# Mutating a nanobody against a thioredoxin family protein

The target, a thioredoxin family protein from Eubacteriales: MQSITNQEEVKEQIKAHDLVVVYFTGSACGACEVIKEKVENILAKYPKIKAIEVNGEKYPEVATSFEVYALPLMILFVQERESLRVGRNLDLREFEAKLVRYIKMM

The starting nanobody: QVQLQESGGGLVQAGGSLRLSCTTSGFTGSFDALSWFRQAPGEEREFVGRIIVGSGNTRYADSVKGRFTISRDNAKNTFYLQMNSLKTEDTAVYYCAAIVLREIRRYWGQGTQVTVSS

Computed backbone of the complex, before any changes:
């Protein structure tokens, strides 16, 4: 995932691509790297999806600008609109199923 | 009931221009985006371009960028595909599709034939 450190660049990516995953992570999150690896493995199957990462502990202003108050959190944007957000208890199978439905429409 | 209807297709010489229309009706609210696709004989439908209804932001396939423009007439619930500098490779049936993100669904028109002769 491309690391992004400011709100304006995140917004630019959301405008530039029809499908964007923003993964908010943090250093104190023991599960974040395991979840990140699983998310990256899923997203590698779908080149239409732009994936970006934000360190929400280092850049809390970016996280709060997207109303992210707990880590990890993943947000899917579709055609500039937030479609879903998934926290620590995410079901990756349901997430992937929803991605596929959106991809088939684009 | 939701309906999309394309019009304005026809025969045009290479280098010429054509404007397609897509009239929408029957949506119980706004839809999120209007897309144009095209399909040549024996091929899959391919993306041409789309406009996001709220922001007006457009995006185009590389093969048509700079030649095709999508626009909207809010008063008529009509979207347009302006096609300039047409090439024989642009020959296809052109479809409009309305995207409703809450439903995760795409509503198709019937298509209009565009034929570009050399």
């Amino acid at each position: 995932m491309q690391s992004i450190t400011n709100q304006e660049e995140v917004k630019e990516q959301i405008k530039a691509h029809d499908l964007v995953v923003v993964y908010f992570t943090g250093s104190a999150c023991g599960a974040c790297e395991v979840i990140k690896e699983k998310v990256e493995n899923i997203l590698a199957k779908y080149p239409k999806i732009k994936a970006i990462e934000v360190n929400g502990e280092k850049y809390p202003e970016v996280a709060t600008s997207f109303e992210v108050y707990a880590l990890p959190l993943m947000i899917l944007f579709v055609q500039e609109r937030e479609s879903l957000r998934v926290g620590r208890n995410l079901d990756l199978r349901e997430f992937e199923a929803k991605l596929v439905r959106y991809i088939k429409m684009m | 009931q939701v309906q999309l209807q394309e019009s304005g297709g026809g025969l045009v010489q290479a280098g010429g221009s054509l404007r397609l229309s897509c009239t929408t009706s029957g949506f119980t609210g706004s839809f999120d985006a209007l897309s144009w696709f095209r399909q040549a004989p024996g091929e899959e439908r391919e993306f041409v371009g789309r406009i996001i209804v709220g922001s007006g932001n457009t995006r185009y396939a590389d093969s048509v960028k700079g030649r095709f423009t999508i626009s909207r007439d809010n008063a008529k619930n009509t979207f347009y595909l302006q096609m300039n500098s047409l090439k024989t490779e642009d020959t296809a049936v052109y479809y409009c599709a309305a995207i409703v993100l809450r439903e995760i669904r795409r509503y198709w028109g019937q298509g209009t034939q565009v034929t570009v002769s050399s």

The site combines the target's D18, its V78–R81 stretch and its largely helical end, K98–M106. Numbering is sequential along each chain, without an antibody scheme, and residues are the binder's unless marked as the target's. All structures and outcomes come from computation, not experiment. Each variant is compared with the parent sequence, the best design so far, and its mutations carry forward only where stated.

## 1. S30T/I52L

Problem: S30 in CDR1 has no stable contact, while I52 in CDR2 rests against target Q79 and E80. Is complex formation favoured or disfavoured by S30T/I52L?

Solution: Neither; predicted binding is about the same. Leucine covers the same residues, apparently a fair substitute, although S55 loses its hydrogen bond to target E80.

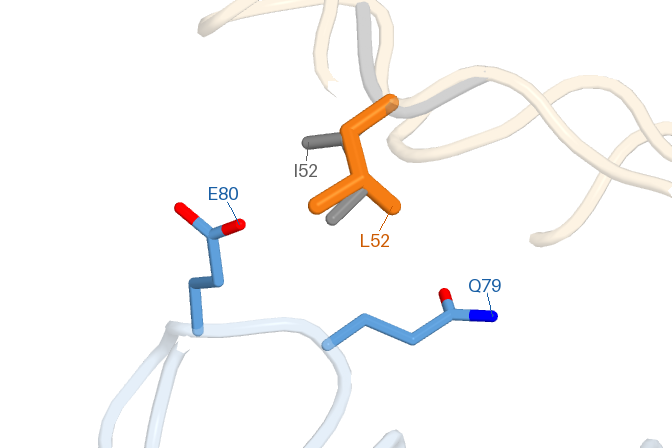
I52L beside target Q79 and E80, with the old side chain gray, the new one orange and target residues blue. Here and below, any dashes link polar atoms that lie close in one sampled model; only those that persist from model to model count as bonds in the text.

## 2. I52R/I99Y/R106I

Problem: I52 touches target Q79 and E80. In CDR3, I99 grazes target Q79 and M105, and R106 hydrogen-bonds to the backbone of target K104 and M105. What would you expect I52R/I99Y/R106I to do to binding?

Solution: Probably weaken it greatly. The complex cannot be modelled reliably, so contacts cannot identify the cause.

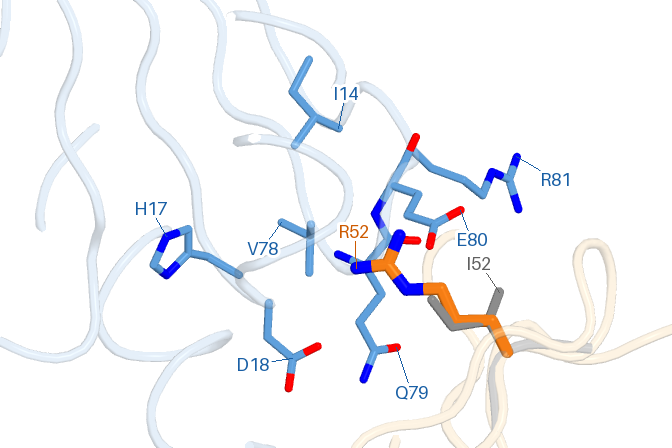
I52R laid onto the parent's pose, near target D18, Q79 and E80.

## 3. R50F/L101P

Problem: R50 in CDR2 forms a salt bridge with target D18, and L101 in CDR3 nestles against target V78, R81 and Y102. With R50F/L101P, does the binder hold on any differently?

Solution: Yes, it is predicted to lose much of its hold. No dependable arrangement emerges; losing the charge or constraining the loop with proline could each contribute.

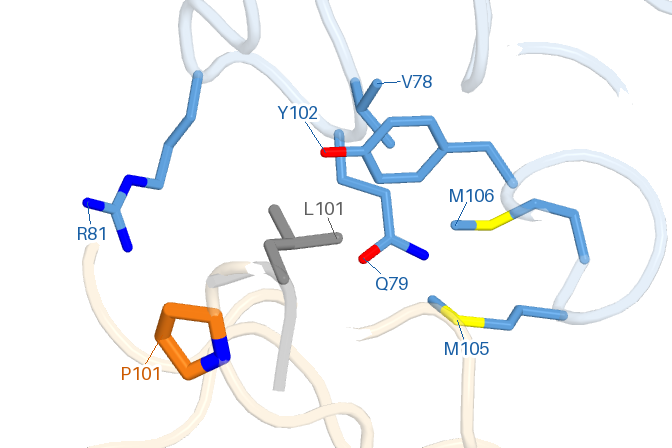
L101P laid onto the parent's pose, near target V78, R81 and Y102.

## 4. E103D/I104K

Problem: In CDR3, E103 brushes target R101, and I104 lies against target R101, Y102 and M105. Could E103D/I104K boost affinity?

Solution: No, predicted affinity falls sharply. The binder's placement is uncertain, but lysine may be unwelcome near positively charged target K98 and R101.

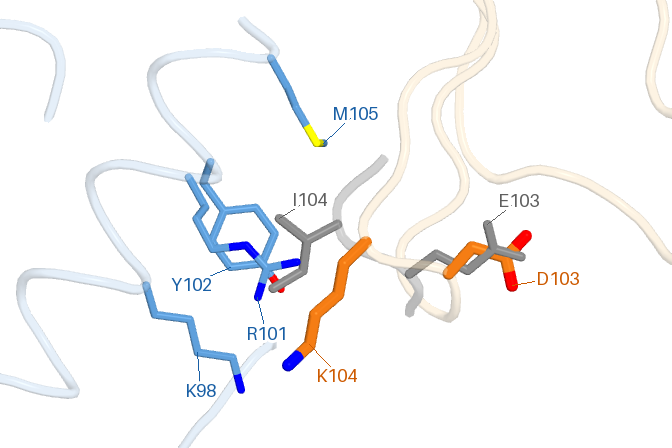
E103D/I104K laid onto the parent's pose, near target K98, R101 and Y102.

## 5. A33S/I52L

Problem: A33 in CDR1 scarcely reaches target Q79, while I52 contacts target Q79 and E80. What verdict would you give A33S/I52L?

Solution: Favourable; predicted binding goes up, and this becomes the parent sequence. S33 hydrogen-bonds to target Q79 and I99 settles against target M105, though S55 loses its bond to target E80. L52 keeps the old packing and changed little in variant 1, so the serine hydroxyl is the likelier contributor.

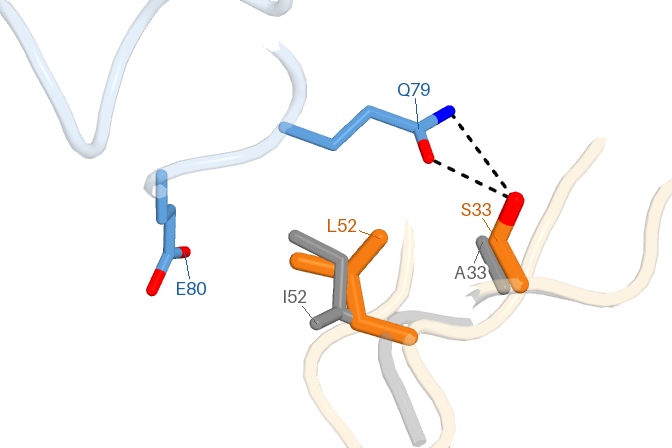
A33S/I52L beside target Q79 and E80.

## 6. L52T/N57D/I99M

Problem: L52 touches target Q79 and E80, N57 in CDR2 hydrogen-bonds to target E80, and I99 meets target M105 and M106. Does L52T/N57D/I99M favour or disfavour the complex?

Solution: It is strongly disfavoured in the prediction. No trustworthy structure results, though repulsion between D57 and target E80 is one plausible cause.

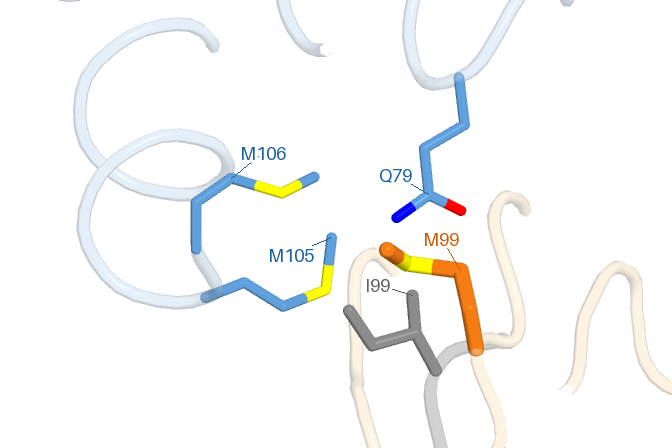
I99M beside target Q79, M105 and M106.

## 7. I99M/R106Q

Problem: I99 leans on target M105 and M106, and R106 bonds to the backbone of target K104 and M105. What should I99M/R106Q do to binding strength, if anything?

Solution: It is expected to weaken it. M99 keeps the same partners and F37 gains contact with target M106, but Q106 bonds only to target M105. The lost bond or methionine's greater flexibility may be responsible.

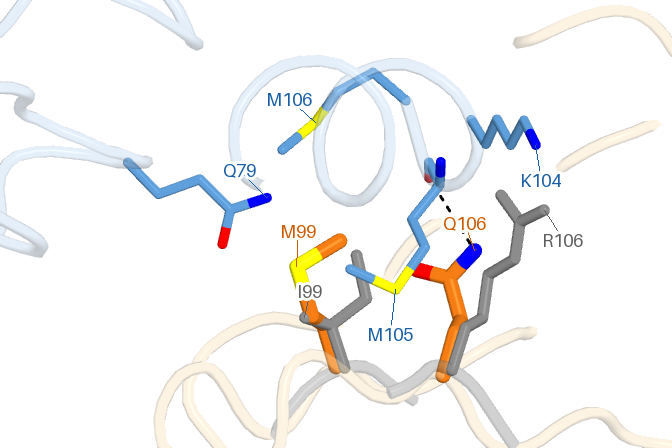
I99M/R106Q beside target K104, M105 and M106.

## 8. S55K/N57Y

Problem: S55 in CDR2 now only skims target E80, to which N57 hydrogen-bonds. If we swap in S55K/N57Y, does the binder's hold change?

Solution: Yes, its predicted hold loosens. K55 forms a salt bridge with target E80, Y57 lies against target K15 and E80, and R59 reaches target H17. An exposed salt bridge may not repay the loss of asparagine's hydrogen bond.

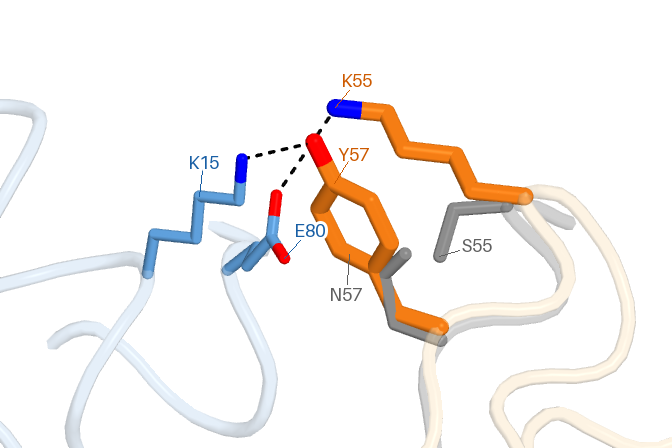
S55K/N57Y beside target K15 and E80.

## 9. R50L/L101Y/R106I

Problem: R50 pairs with target D18, L101 sits among target V78, R81 and Y102, and R106 bonds to the target's backbone. Could R50L/L101Y/R106I raise affinity?

Solution: No, computed binding is far weaker, with no reliable placement. As in variant 3, the salt bridge and the leucine go together, so their effects cannot be separated.

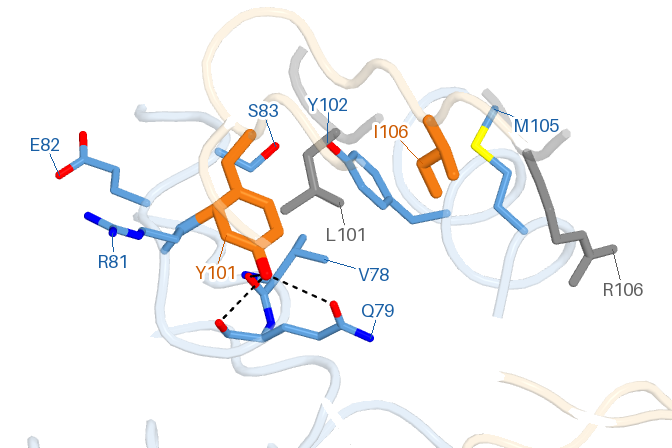
L101Y/R106I beside target V78, R81, Y102 and M105.

## 10. S30T/L34Y/R106A

Problem: S30 and L34 in CDR1 make no lasting contact; R106 touches target M105 and bonds to the backbone there and at target K104. How would you judge S30T/L34Y/R106A?

Solution: Favourable; predicted binding rises, and this becomes the parent sequence. A106 still touches target M105, though I104 no longer does. In the framework, F37 meets target M106 and R45 hydrogen-bonds to the backbone of target K104. Alanine may let the framework approach, but T30 and Y34, both out of contact, could help indirectly.

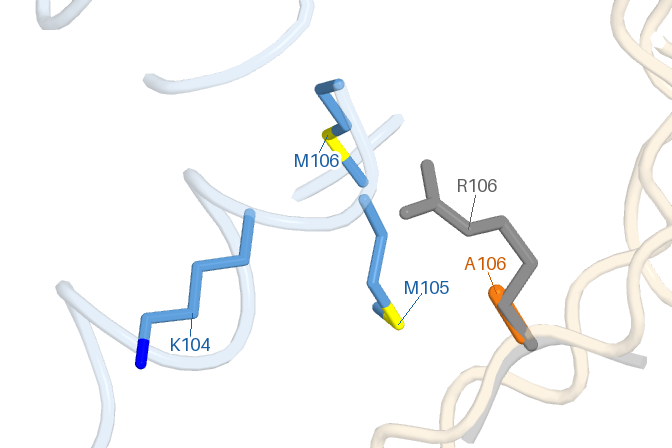
R106A beside target K104, M105 and M106.

## 11. S33G/I99L

Problem: S33 hydrogen-bonds to target Q79, and I99 rests on target M105. Is complex formation favoured or disfavoured by S33G/I99L?

Solution: Heavily disfavoured, as modelled. G33 loses contact, L99 only grazes the target, and R45 releases target K104. Both the missing hydroxyl and the altered branching plausibly loosen the fit.

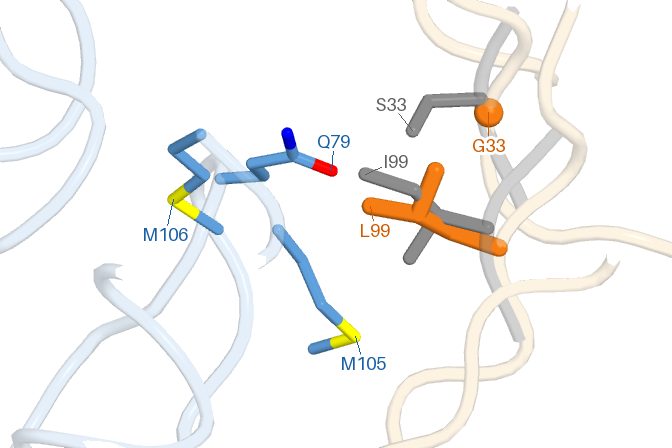
S33G/I99L beside target Q79, M105 and M106.

## 12. D32W/R50K

Problem: D32 in CDR1 forms a salt bridge with target R81, as R50 does with target D18. What effect would you expect from D32W/R50K?

Solution: Predicted binding weakens greatly. K50 keeps its bridge, while W32 lies against target Q79 and R81 and bonds to the former's backbone. The F37 and R45 contacts vanish, as does L101's backbone bond to target Y102, suggesting that bulk in place of charge shifts the binder.

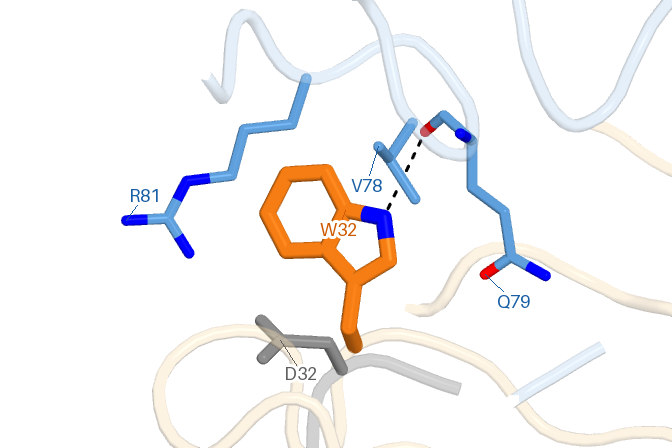
D32W beside target V78, Q79 and R81.

## 13. D32Y/R50Q

Problem: D32 and R50 again start paired with target R81 and D18. Does the D32Y/R50Q variant hold on any differently?

Solution: Yes, it is predicted to hold far less well. No convincing complex forms, perhaps because neutral side chains can sustain neither salt bridge.

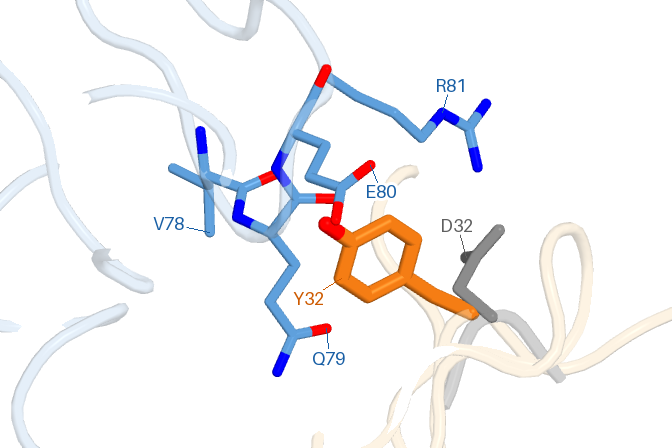
D32Y laid onto the parent's pose, near target Q79 and R81.

## 14. T30S/L52S/A106R

Problem: T30 has no steady partner, L52 covers target Q79 and E80, and A106 touches target M105. Could T30S/L52S/A106R strengthen binding?

Solution: No, predicted binding drops steeply. S52 hardly reaches target Q79. R106 bonds to the backbone of target M105 and S55 to target E80, but the F37 and R45 contacts disappear. Serine may be too small, and arginine may hold the framework away.

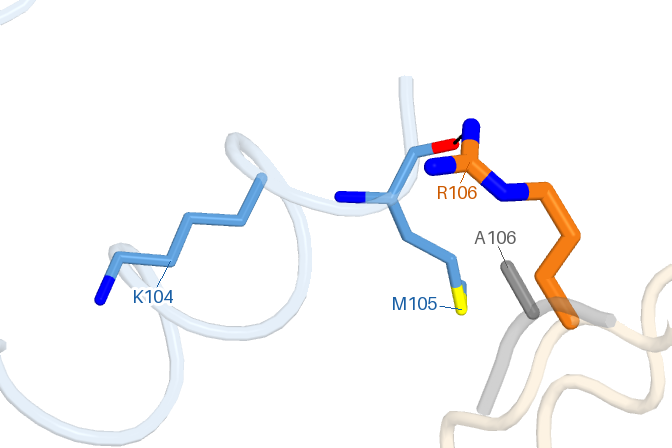
A106R beside target K104 and M105.

## 15. L52S/E103Q

Problem: L52 lies against target Q79 and E80, and E103 makes a backbone hydrogen bond to target R101. What is your verdict on L52S/E103Q?

Solution: Very unfavourable; modelled binding falls a long way. Q103 keeps the backbone bond, whereas S52 loses contact and N57 lets go of target E80. This points to the missing leucine, although the charge change at 103 may also matter.

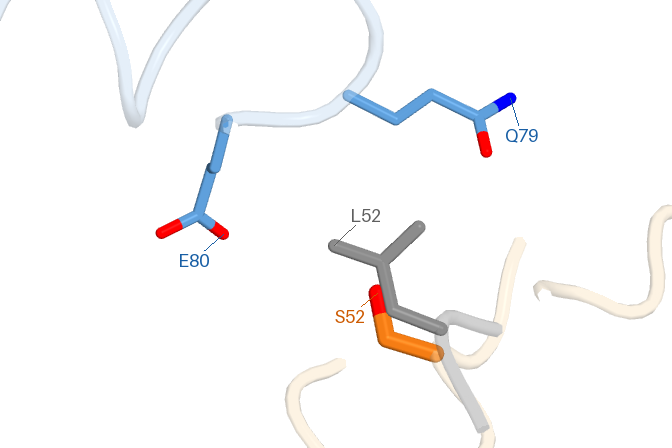
L52S beside target Q79 and E80.

## 16. S33T/I104L

Problem: S33 bonds to target Q79. I104 contacts target K98, R101 and Y102, with a backbone bond to that arginine. Does S33T/I104L favour or disfavour the complex?

Solution: It is predicted to disfavour it. T33 keeps its hydrogen bond and L104 its packing partners, but positions 103 and 104 lose their backbone bonds to target R101. Isoleucine's shape may position the loop better.

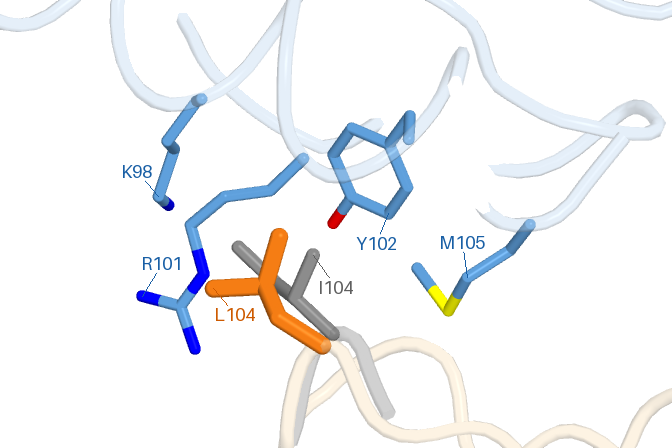
I104L beside target K98, R101 and Y102.

## 17. L52T/N57Y/I104E

Problem: L52 touches target Q79 and E80, N57 bonds to target E80, and I104 rests on target K98, R101 and Y102. With L52T/N57Y/I104E, does the hold change?

Solution: Yes, the computed hold is much weaker. E104 forms salt bridges with target K98 and R101, but T52 retains little contact, Y57 moves to target K15 and A16, and several backbone bonds break. Charge pairing apparently cannot offset these losses.

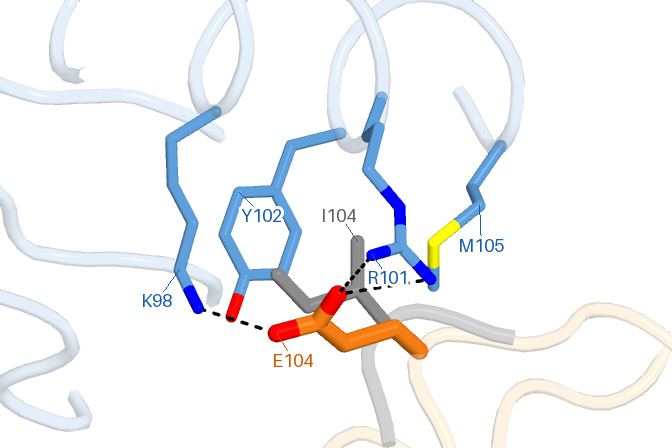
I104E beside target K98, R101 and Y102.

## 18. I99L/I104D

Problem: I99 meets target M105, and I104 lies along target K98, R101 and Y102. Could I99L/I104D boost affinity?

Solution: No, predicted affinity declines. L99 touches target Y102 and M105, and D104 gains a salt bridge to target K98 and a hydrogen bond to target Y102. However, N57 and E103 lose their bonds, and stripping water from aspartate may be costly.

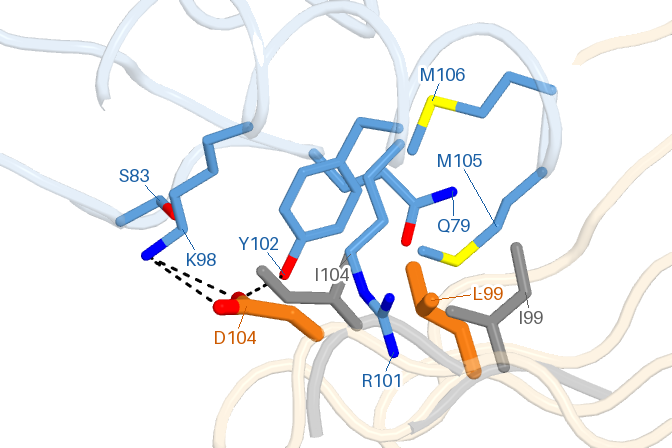
I99L/I104D beside target K98, R101, Y102 and M105.

## 19. S33T/I104W/R105L

Problem: S33 bonds to target Q79, I104 contacts target K98, R101 and Y102, and R105 in CDR3 brushes target M105. What verdict does S33T/I104W/R105L earn?

Solution: Strongly unfavourable for predicted binding. T33 keeps its bond and L105 stays peripheral. W104 trades target K98 for M105, and the backbone-mediated bonds of R45, L101, E103 and position 104 disappear. Tryptophan may be too bulky to let the loop lie close.

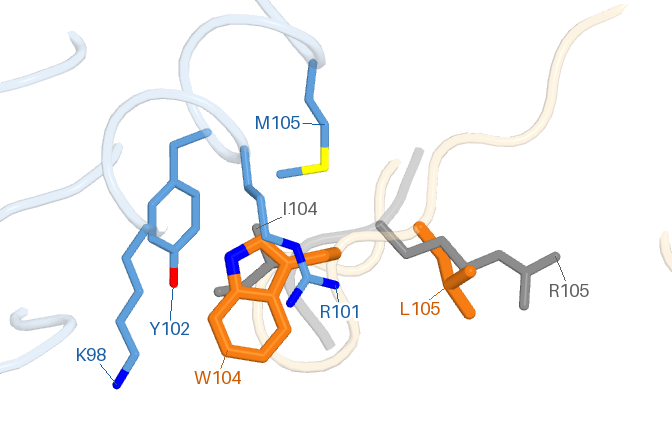
I104W/R105L beside target R101, Y102 and M105.

## What this target wants

The best design is variant 10, carrying S30T/A33S/L34Y/I52L/R106A: QVQLQESGGGLVQAGGSLRLSCTTSGFTGTFDSYSWFRQAPGEEREFVGRILVGSGNTRYADSVKGRFTISRDNAKNTFYLQMNSLKTEDTAVYYCAAIVLREIRAYWGQGTQVTVSS

It is predicted to bind far better than the start, with moderate confidence in the modelled interface.

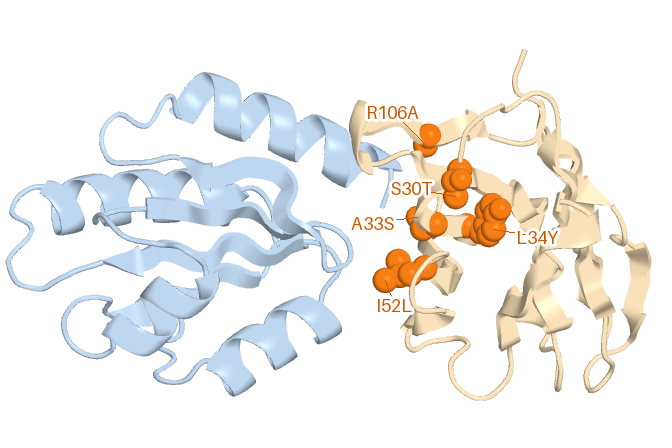
The final complex, with the target pale blue, the binder pale orange and side chains that differ from the start as orange spheres.

Around the target's D18 and Q79–R81, the predictions favour matched charges and compact polar groups: D32 for target R81, R50 and R59 for target D18, S33 for target Q79 and N57 for target E80. Leucine or isoleucine at 52 supplies the packing beside them.

Along the target's helical end, they favour aliphatic I99, L101 and I104, with CDR3 backbone bonds to target R101 and Y102. A small residue at 106 appears to leave room for framework F37 and R45.

The predictions argue against removing the charges at 32 and 50, placing small polar residues at 52, or replacing N57 or the aliphatic CDR3 residues, even to gain a salt bridge. Because every variant combines mutations, these preferences for single positions remain inferences.